# Mutating a nanobody against a bacterial DUF4364 family protein

Target, a bacterial DUF4364 family protein (possibly one domain of it): MAKDSMVLCGANSYEEKYYLGESFRSLPQSVQDELKIMCVLFVHDVGGIFLIEYDAEGKLQFKTEAAEGDYTYDEIGAALKVKELQRKKEGLMRSLELYYQVVIDGAREIHV

Starting nanobody, numbered sequentially along the chain, as is the target: QVQLVESGGGVVQAGGSLRLSCAASGSLSNVFFRAWYRQAPGNVRRLVAAIAGTGSRTNYEDSVRGRFTISRDNAENTVSLQMNSLKPEDTAIYYCNVQLYDLAVGDVLDSWGQGTQVTVSS

The two are predicted to dock like this:
């Protein structure tokens, strides 16, 4: 039916793990490192699980999630920190969206 | 501060070949991708081909797939477009484009060449 979301990267504080989508190994190493730092520091500060993923329209979405029963998770604080991070990294996110369209998704009618 | 200079354009008969080159001046780091776009008179500038900064992935507009090949040369900081089996419809100004991310500023640097004309006659 519709194209499902594609995970760019994420971190899980419960398992102490970071994930980078395999298609994004073609990004410059310094960008891969920055994504890792962003995700790991976010969950260190906020807890839970943090994902950055492309929606069906190729736009990046930040998603947060807490394990069932995690009484320490501050949902309001997490939402505020997502907004702050989106603002601080707006340029990088736009670059990653264009990269997806041009290199990964294989879009046919990209014009400027 | 990246400057791009295209070369290799010209006039060629249908069925012929041309090779475009784009040399970058200055230091290139954190390159997302390099691309060729083209613009025919009265039309928007459209993507023709792209190659990831690492060289590991390529993308082509459907009308050129199988005829055009994008490649890069790390030693010379260049990206090239080999254009085979040219058709009159390929007539356009071809532009080189580089997208990179400046980590110090936290912003995108989007660089374009001035363009090179390709004319394919019948």
């Amino acid at each position: 039916m519709a194209k499902d979301s594609m995970v760019l990267c994420g971190a899980n504080s419960y398992e102490e793990k970071y994930y980078l989508g395999e298609s994004f190994r073609s990004l410059p190493q310094s960008v891969q490192d920055e994504l890792k730092i962003m995700c790991v520091l976010f969950v260190h500060d906020v807890g839970g699980i943090f994902l950055i993923e492309y929606d069906a329209e190729g736009k990046l979405q930040f998603k947060t999630e807490a394990a069932e029963g995690d009484y320490t998770y501050d949902e309001i604080g997490a939402a505020l920190k997502v907004k702050e991070l989106q603002r601080k990294k707006e340029g990088l996110m736009r670059s990653l969206e264009l990269y997806y369209q041009v290199v990964i998704d294989g879009a046919r009618e990209i014009h400027v | 501060q990246v400057q791009l200079v295209e070369s290799g354009g010209g006039v060629v008969q249908a069925g012929g070949s041309l090779r475009l080159s784009c040399a970058a001046s200055g230091s290139l780091s954190n390159v997302f991708f390099r691309a060729w776009y083209r613009q025919a008179p009265g039309n928007v500038r459209r993507l023709v081909a792209a190659i990831a900064g690492t060289g590991s992935r390529t993308n082509y507009e459907d009308s050129v797939r199988g005829r055009f090949t994008i490649s890069r040369d790390n030693a010379e900081n260049t990206v090239s477009l080999q254009m085979n089996s040219l058709k009159p419809e390929d007539t356009a100004i071809y532009y080189c484009n580089v997208q990179l991310y400046d980590l110090a500023v936290g912003d995108v640097l989007d660089s374009w060449g001035q363009g090179t004309q390709v004319t394919v006659s019948s």

All structures and binding changes here are computed predictions, not laboratory measurements.

## Round 1: Gly106Arg

Gly106, in the nanobody's CDR3 loop, only grazes the target's Gly91. Tighter or looser binding after Gly106Arg?

Prediction: Neither, really. The arginine lands near the target's Lys89, another positive charge, so it probably has little to gain. The starting design remains the incumbent.

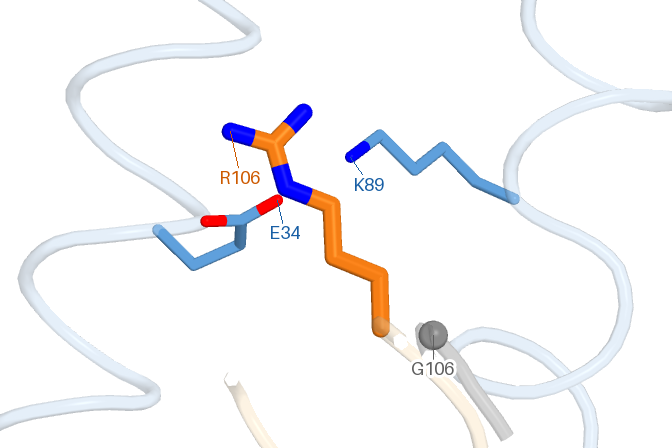
Gly106Arg near the target's Glu34 and Lys89, with the old residue in gray, the new one in orange and target residues in blue. Only one of the repeated predictions is pictured each time, with dashes for its possible hydrogen bonds; the discussion ignores those that don't recur across predictions.

## Round 2: Ala50Met/Thr54Ser/Leu103Gly

In CDR2, Ala50 brushes the target's Val102, while Thr54 rests against target Ser26 and hydrogen-bonds to its backbone. CDR3's Leu103 skims target Ser30 and Glu34. Which way does binding move with Ala50Met/Thr54Ser/Leu103Gly?

Prediction: Downward; binding deteriorates. Met50 reaches the target's Leu98, but Ser54 and Gly103 make no lasting contact, and the nanobody shifts. Added bulk and lost contacts could both contribute, and the incumbent stays.

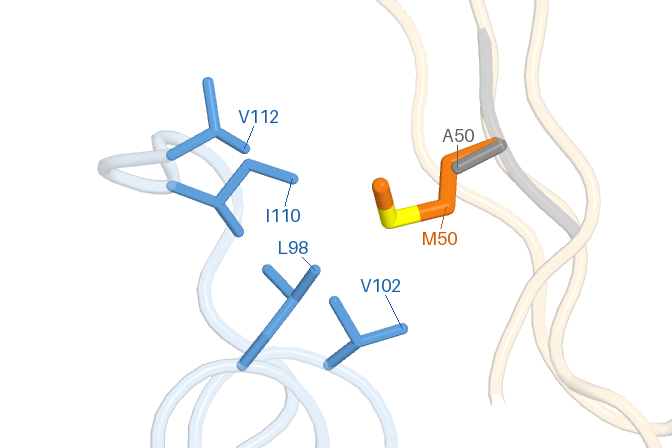
Ala50Met with the target's Leu98, Val102, Ile110 and Val112, the old binder overlaid on the new pose.

## Round 3: Asn30Gly/Phe33Leu/Gln99Asn

In CDR1, Asn30 hydrogen-bonds to the target's Ser30, and Phe33 covers target Leu98, Tyr99, Val102 and Val103. CDR3's Gln99 also meets that Leu98. Does Asn30Gly/Phe33Leu/Gln99Asn bind more tightly than the incumbent?

Prediction: No, less tightly. Gly30 gives up the hydrogen bond, Leu33 falls short of target Val103, and the pose moves. Asn99 gains a hydrogen bond to target Ser95, apparently too little compensation. No single mutation can be blamed, and none is kept.

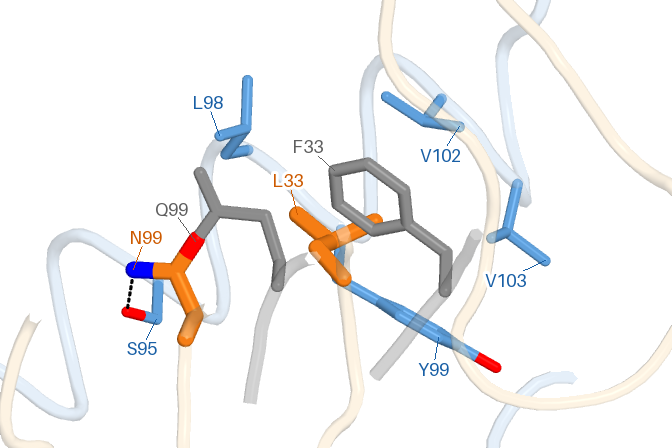
Phe33Leu and Gln99Asn beside the target's Ser95, Leu98, Tyr99, Val102 and Val103.

## Round 4: Ala52Leu

CDR2's Ala52 sits at the fringe of the target's Ser26, Tyr99 and Val103. Should Ala52Leu be considered a downgrade from the incumbent?

Prediction: Yes, a downgrade. Leucine presses against target Tyr99 and Val103, but the nanobody's Phe33 loses target Leu98 and its Thr54 loses the bond to Ser26. The larger side chain may crowd its neighbors, so alanine stays.

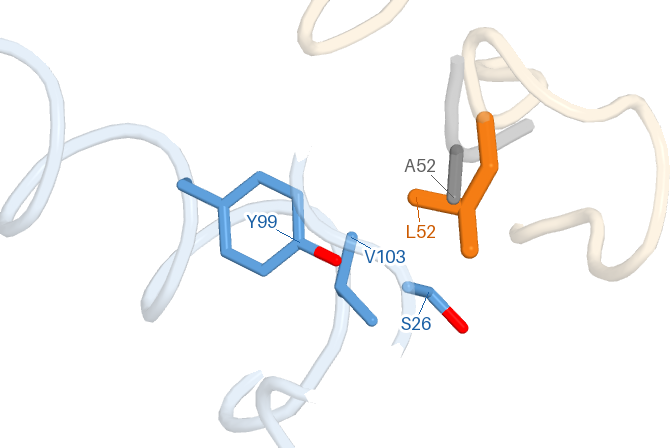
Ala52Leu among the target's Ser26, Tyr99 and Val103.

## Round 5: Asn30Phe

The side chain of CDR1's Asn30 is an amide, hydrogen-bonded to the target's Ser30. Tighter or looser after Asn30Phe?

Prediction: Looser. The ring lies against the serine but cannot replace the hydrogen bond, which is the likely cost. Asparagine is retained.

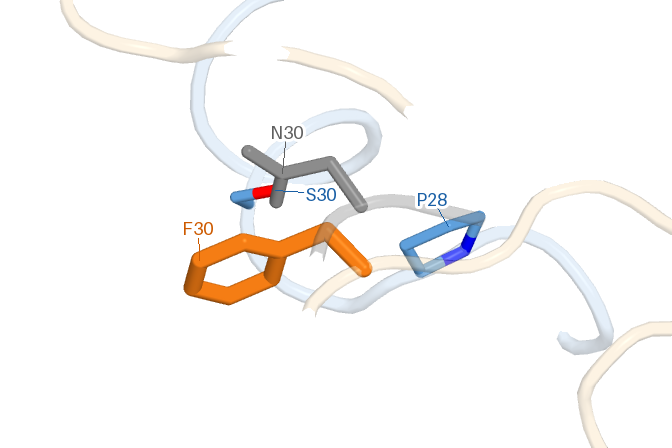
Asn30Phe next to the target's Pro28 and Ser30.

## Round 6: Ser56Arg

Ser56, in CDR2, has only glancing contact with the target's Ser26. In which direction does Ser56Arg change binding?

Prediction: No real change either way. The arginine merely brushes target Arg25, suggesting a peripheral position with little at stake. The incumbent stands.

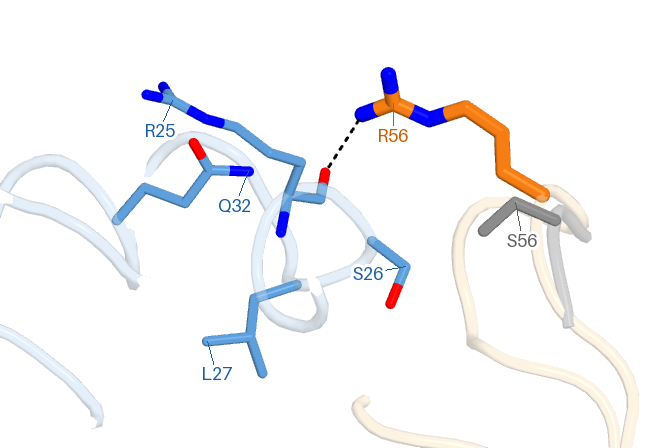
Ser56Arg near the target's Arg25, Ser26, Leu27 and Gln32.

## Round 7: Asn59Asp

CDR2's Asn59 hydrogen-bonds to the backbone of the target's Val102 and leans on target Gly106. Does the Asn59Asp variant hold the target more tightly than the incumbent does?

Prediction: No, far less tightly. Aspartate hardly reaches either residue, and contacts with target Ser26, Ile104 and His111 fade too. It has asparagine's shape but carries a negative charge and cannot donate a hydrogen bond, probably a poor match for backbone carbonyls. It is rejected.

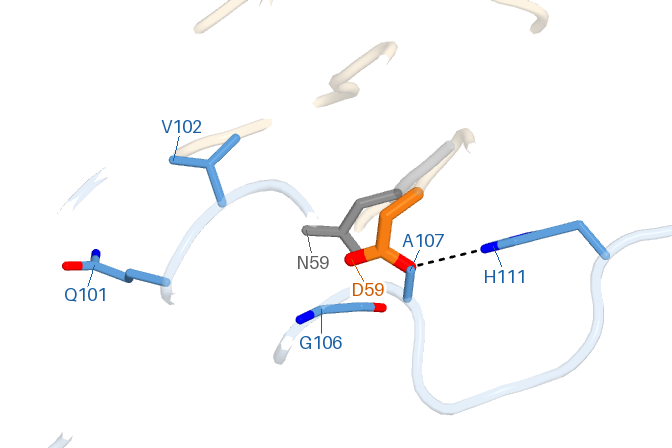
Asn59Asp with the target's Gln101, Val102, Gly106, Ala107 and His111.

## Round 8: Asn59Gln

Glutamine offers the same amide that the nanobody's Asn59 presents to the backbone of target Val102, on a longer stalk. Is Asn59Gln a downgrade?

Prediction: No, essentially a lateral move. Gln59 touches target Val103 and bonds to that backbone instead. Together with the aspartate result, this suggests that a neutral amide matters more than exact length. The incumbent keeps Asn59.

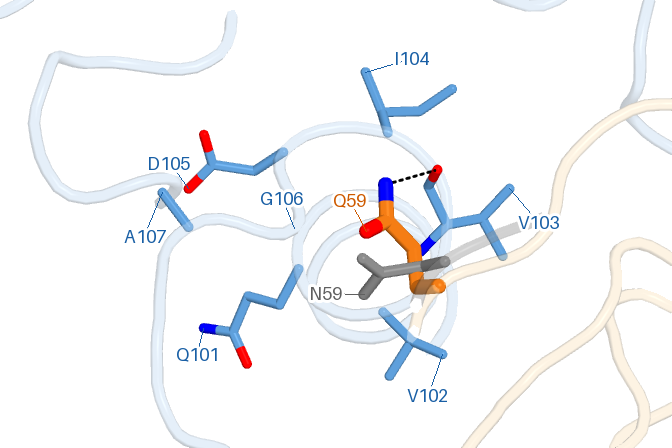
Asn59Gln beside the target stretch from Gln101 to Ala107.

## Round 9: Thr54Asn

CDR2's Thr54 both touches the target's Ser26 and hydrogen-bonds to its backbone. Tighter or looser with Thr54Asn?

Prediction: Tighter. Asn54 still rests on Ser26 but shows no hydrogen bond, so the contacts do not explain the gain. This variant becomes the incumbent.

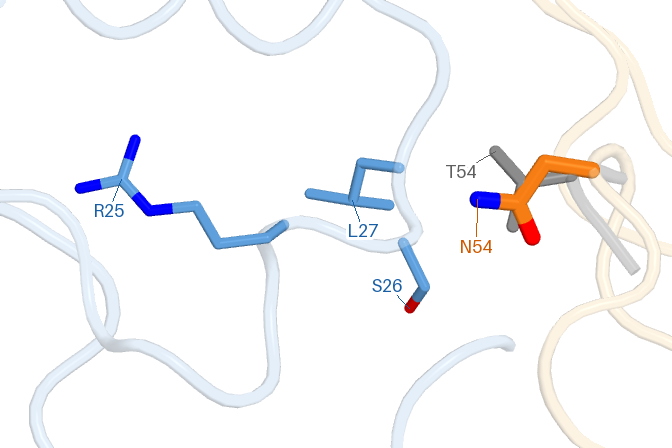
Thr54Asn alongside the target's Arg25, Ser26 and Leu27.

## Round 10: Asn30Tyr

In the new incumbent, CDR1's Asn30 touches the target's Pro28 and hydrogen-bonds to its Ser30. Which way does Asn30Tyr take binding?

Prediction: Downward. Despite its hydroxyl, tyrosine only lies against Ser30, and the framework loses backbone hydrogen bonds to target Ile110 and Val112. As with phenylalanine, a ring seems a poor substitute for the small amide, which stays.

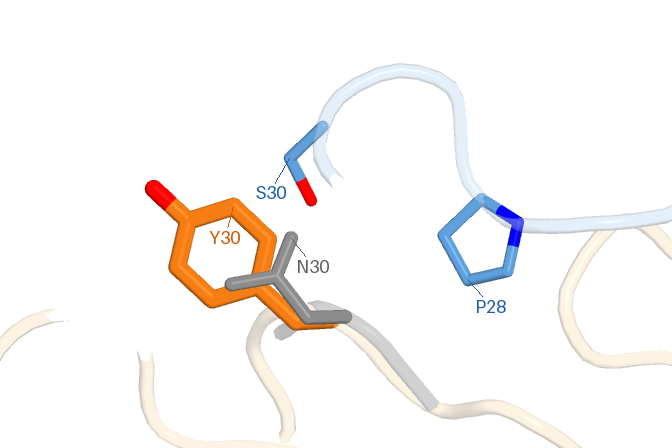
Asn30Tyr by the target's Pro28 and Ser30.

## Round 11: Tyr101Phe

Tyr101, in CDR3, nestles against the target's Val31 and Leu92. Does Tyr101Phe, which removes its hydroxyl, bind more tightly than the incumbent?

Prediction: No, less tightly. The ring keeps target Leu92 but loses Val31, so in this setting it may be less well seated. The incumbent is unchanged.

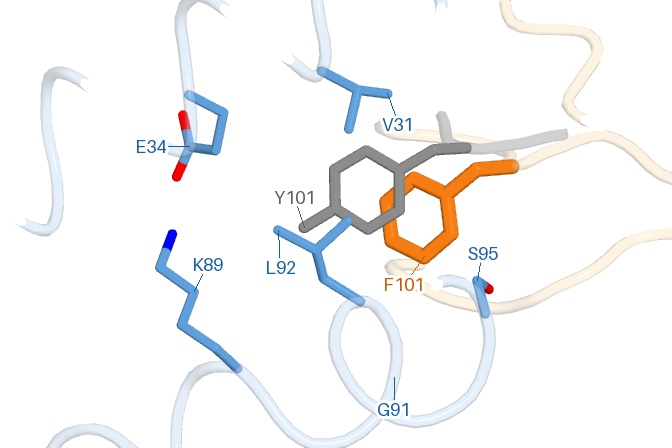
Tyr101Phe with target residues including Val31, Glu34 and Leu92.

## Round 12: Phe33Leu/Tyr101Phe/Leu103Phe

CDR1's Phe33 spans the target's Leu98, Tyr99, Val102 and Val103. In CDR3, Tyr101 meets target Val31 and Leu92, and Leu103 meets target Ser30. Should Phe33Leu/Tyr101Phe/Leu103Phe count as a downgrade?

Prediction: Yes, a large one. The complex cannot be placed reliably, so there are no trustworthy contacts to explain the drop. Tyr101Phe was unfavorable alone, but the shares of the other two are unknown. The set is discarded.

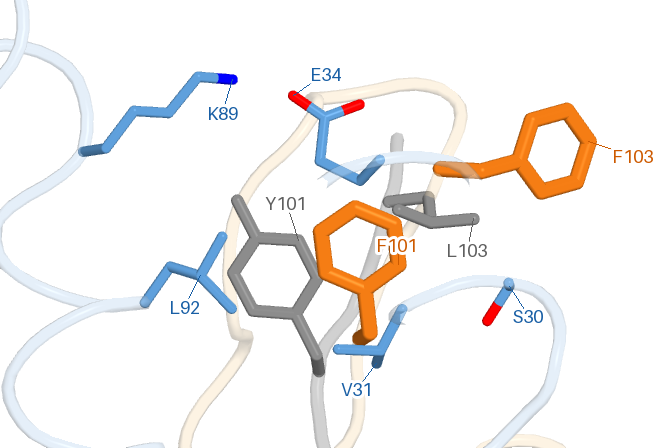
Tyr101Phe and Leu103Phe with the target's Ser30, Val31, Glu34, Lys89 and Leu92.

## Round 13: Phe32Ile/Gly55Ile/Tyr101Phe

CDR1's Phe32 lies among the target's Leu27, Val31, Ser95, Leu96 and Tyr99. CDR2's Gly55 has no stable partner, and CDR3's Tyr101 contacts target Val31 and Leu92. Tighter or looser after Phe32Ile/Gly55Ile/Tyr101Phe?

Prediction: Tighter. Ile32 keeps just Val31 and Tyr99, Ile55 reaches target Ser26, and Phe101 spreads over target Ser30, Val31, Glu34 and Leu92. The nanobody's Asn54, Arg57 and Gln99 gain hydrogen bonds to target Ser26, Val103 and Ser95, respectively.

Since Tyr101Phe alone was unfavorable, context evidently matters; perhaps the smaller residue 32 lets the ring settle. All three mutations enter the incumbent, with the credit undivided.

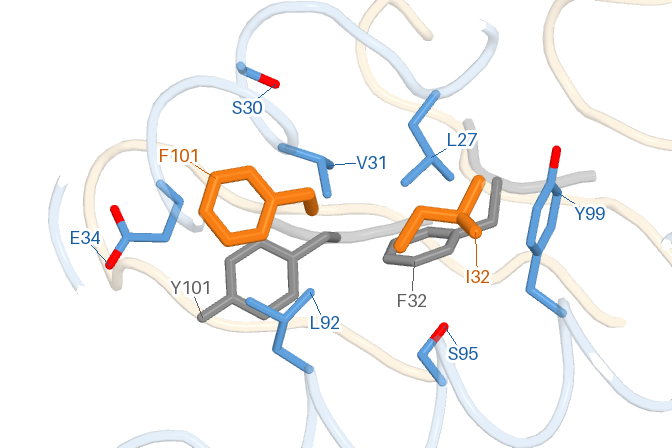
Phe32Ile and Tyr101Phe amid target residues including Ser30, Val31, Glu34, Leu92 and Tyr99.

## Round 14: Asn54Gly

CDR2's Asn54 now hydrogen-bonds to the backbone of the target's Ser26. What is the direction of any change with Asn54Gly?

Prediction: Downward; binding weakens. Glycine has no side chain to make that bond and scarcely meets Ser26. It may also leave the loop floppier. Asn54 is kept.

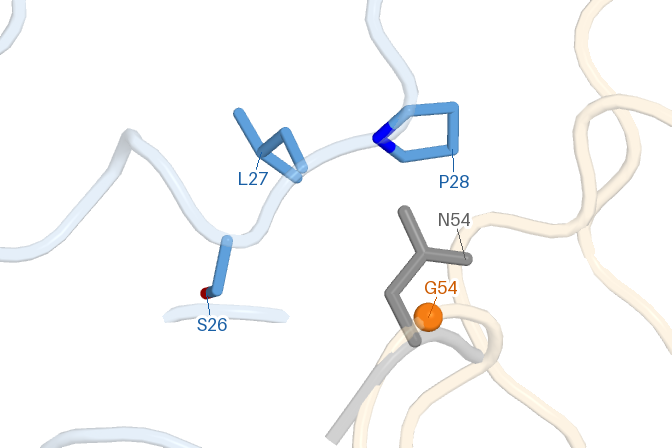
Asn54Gly near the target's Ser26, Leu27 and Pro28.

## Round 15: Asp107Glu

CDR3's Asp107 tucks against the target's Lys89 and Gly91 and hydrogen-bonds to the backbone of Gly91 and Leu92. Does Asp107Glu bind more tightly than the incumbent?

Prediction: No, much less tightly. Glutamate loses those bonds and only skims target Lys88 and Lys89, while framework contacts with target His111 and Val112 slip. The charge is unchanged, so length is the likely problem: aspartate seems to fit the backbone at the start of a target helix, where glutamate overshoots. Asp107 stays.

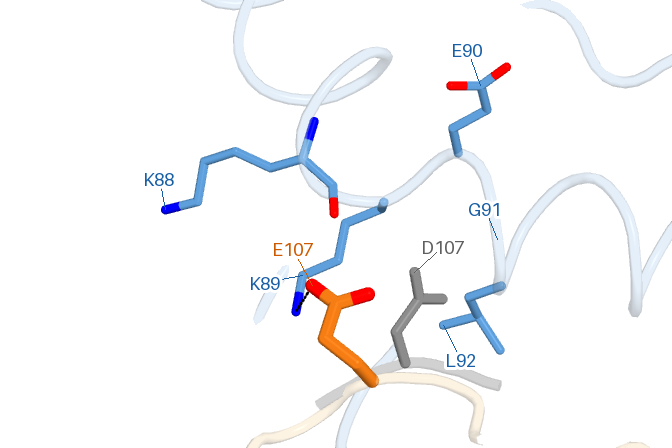
Asp107Glu beside the target stretch from Lys88 to Leu92.

## Round 16: Phe33Leu

In the current incumbent, CDR1's Phe33 contacts the target's Leu98 and Tyr99. Is Phe33Leu on its own a downgrade?

Prediction: No, an upgrade. Leucine keeps both partners and adds target Val102. The nanobody's Leu47 gains target Leu98, Ile55 gains Val103, and Asn59 bonds to the Gln101 backbone, though some framework contacts with His111 and Val112 go.

A smaller hydrophobic side chain may let the surfaces close up. Its poor showings in rounds 3 and 12 came with other mutations and on earlier designs. This is the new incumbent.

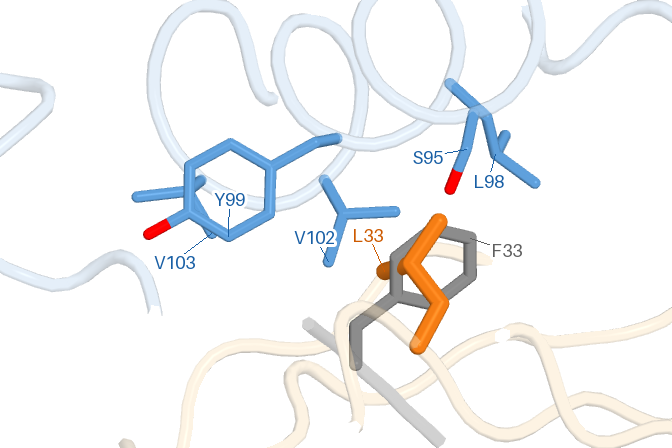
Phe33Leu facing the target's Ser95, Leu98, Tyr99, Val102 and Val103.

## Round 17: Ile32Leu/Asn54Ser/Phe101Tyr

The nanobody's Ile32 touches target Val31 and Tyr99, Asn54 bonds to the target Ser26 backbone, and Phe101 covers target Ser30, Val31, Glu34 and Leu92. Tighter or looser with Ile32Leu/Asn54Ser/Phe101Tyr?

Prediction: Neither, really. Leu32 trades Tyr99 for target Leu27, Ser54 preserves the backbone bond, and Tyr101 loses Leu92 but hydrogen-bonds to Glu34. These conservative swaps may each be tolerated or may cancel out. The incumbent holds.

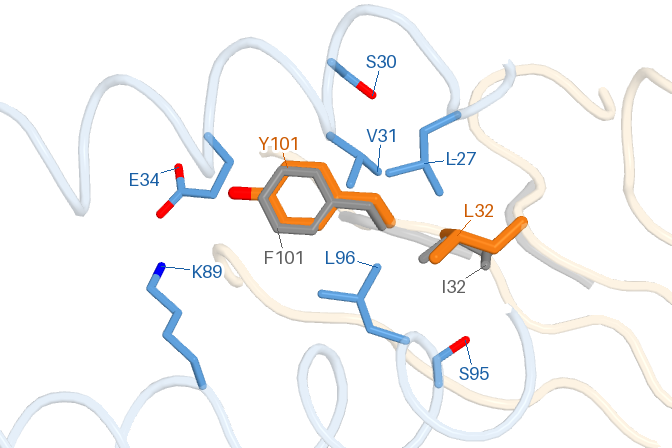
Ile32Leu and Phe101Tyr with target residues including Leu27, Ser30, Val31 and Glu34.

## Round 18: Leu33Tyr

CDR1's Leu33 sits on the patch formed by the target's Leu98, Tyr99 and Val102. Which way does binding go with Leu33Tyr?

Prediction: Sharply downward. Tyrosine reaches target Val103 as well, but the nanobody shifts, pulling its Ile32 off target Val31 and its Leu47 off Leu98 and Ile110. A bulky ring with a polar tip probably fits this greasy patch badly, so leucine remains.

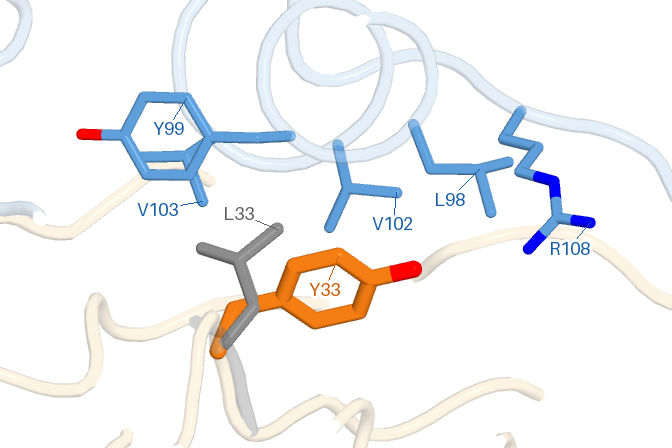
Leu33Tyr with the target's Leu98, Tyr99, Val102, Val103 and Arg108, the old binder overlaid on the new pose.

## Round 19: Arg57Ile

CDR2's Arg57 lies along the target's Val103 and hydrogen-bonds to its backbone. Does Arg57Ile bind more tightly than the incumbent?

Prediction: No, about as tightly. Isoleucine keeps the nonpolar contact without the bond, while the nanobody's Asn59 gains a bond to the target Val102 backbone. Arginine's charge seems dispensable, but the incumbent is not displaced.

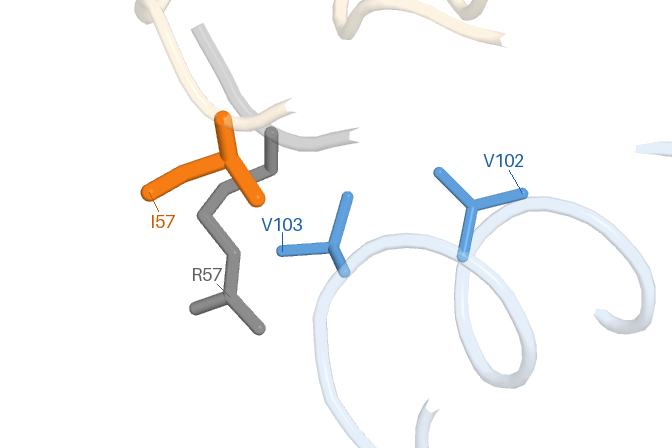
Arg57Ile against the target's Val102 and Val103.

## The resulting design: Phe32Ile/Phe33Leu/Thr54Asn/Gly55Ile/Tyr101Phe

The best design overall is the one from round 16. Its interface is modelled with confidence, and it is predicted to bind far better than the starting nanobody.

Final sequence: QVQLVESGGGVVQAGGSLRLSCAASGSLSNVILRAWYRQAPGNVRRLVAAIAGNISRTNYEDSVRGRFTISRDNAENTVSLQMNSLKPEDTAIYYCNVQLFDLAVGDVLDSWGQGTQVTVSS

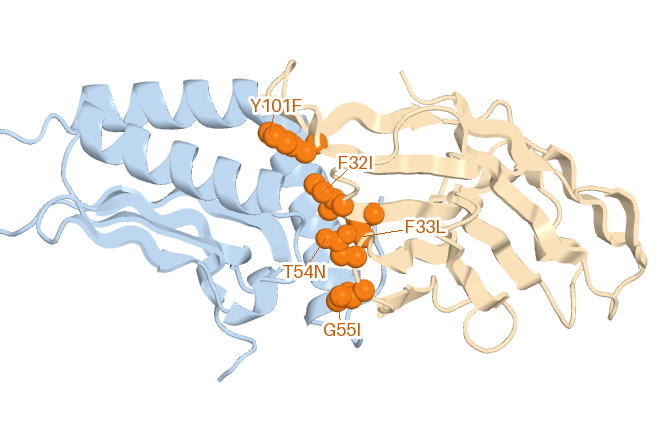
The whole final complex, with the target in pale blue, the nanobody in pale orange and the side chains that differ from the start as orange spheres.

## What this target wants from a binder

The predictions favor a hydrophobic center built from moderately sized side chains. Leucine at nanobody position 33 suits target Leu98, Tyr99 and Val102, supported by framework Leu47. Ile32 and Phe101 cover the area around target Val31, and Ile55 meets target Ser26 and Val103, although these three are favored only as a set.

Around that center, the predictions favor precise polar contacts: Asp107 against the backbone of target Gly91 and Leu92, a neutral amide at 59 for the backbone near target Val102, and Asn30 for target Ser30. Asparagine at 54 suits target Ser26, with serine tolerated in one combination. Positions 56, 57 and 106 accept the substitutions tried, without predicted gain.

Above all, the predictions advise against glutamate at 107, aspartate at 59 and tyrosine at 33. They also disfavor aromatic rings at 30, leucine at 52 and glycine at 54, even where a larger side chain adds contacts of its own.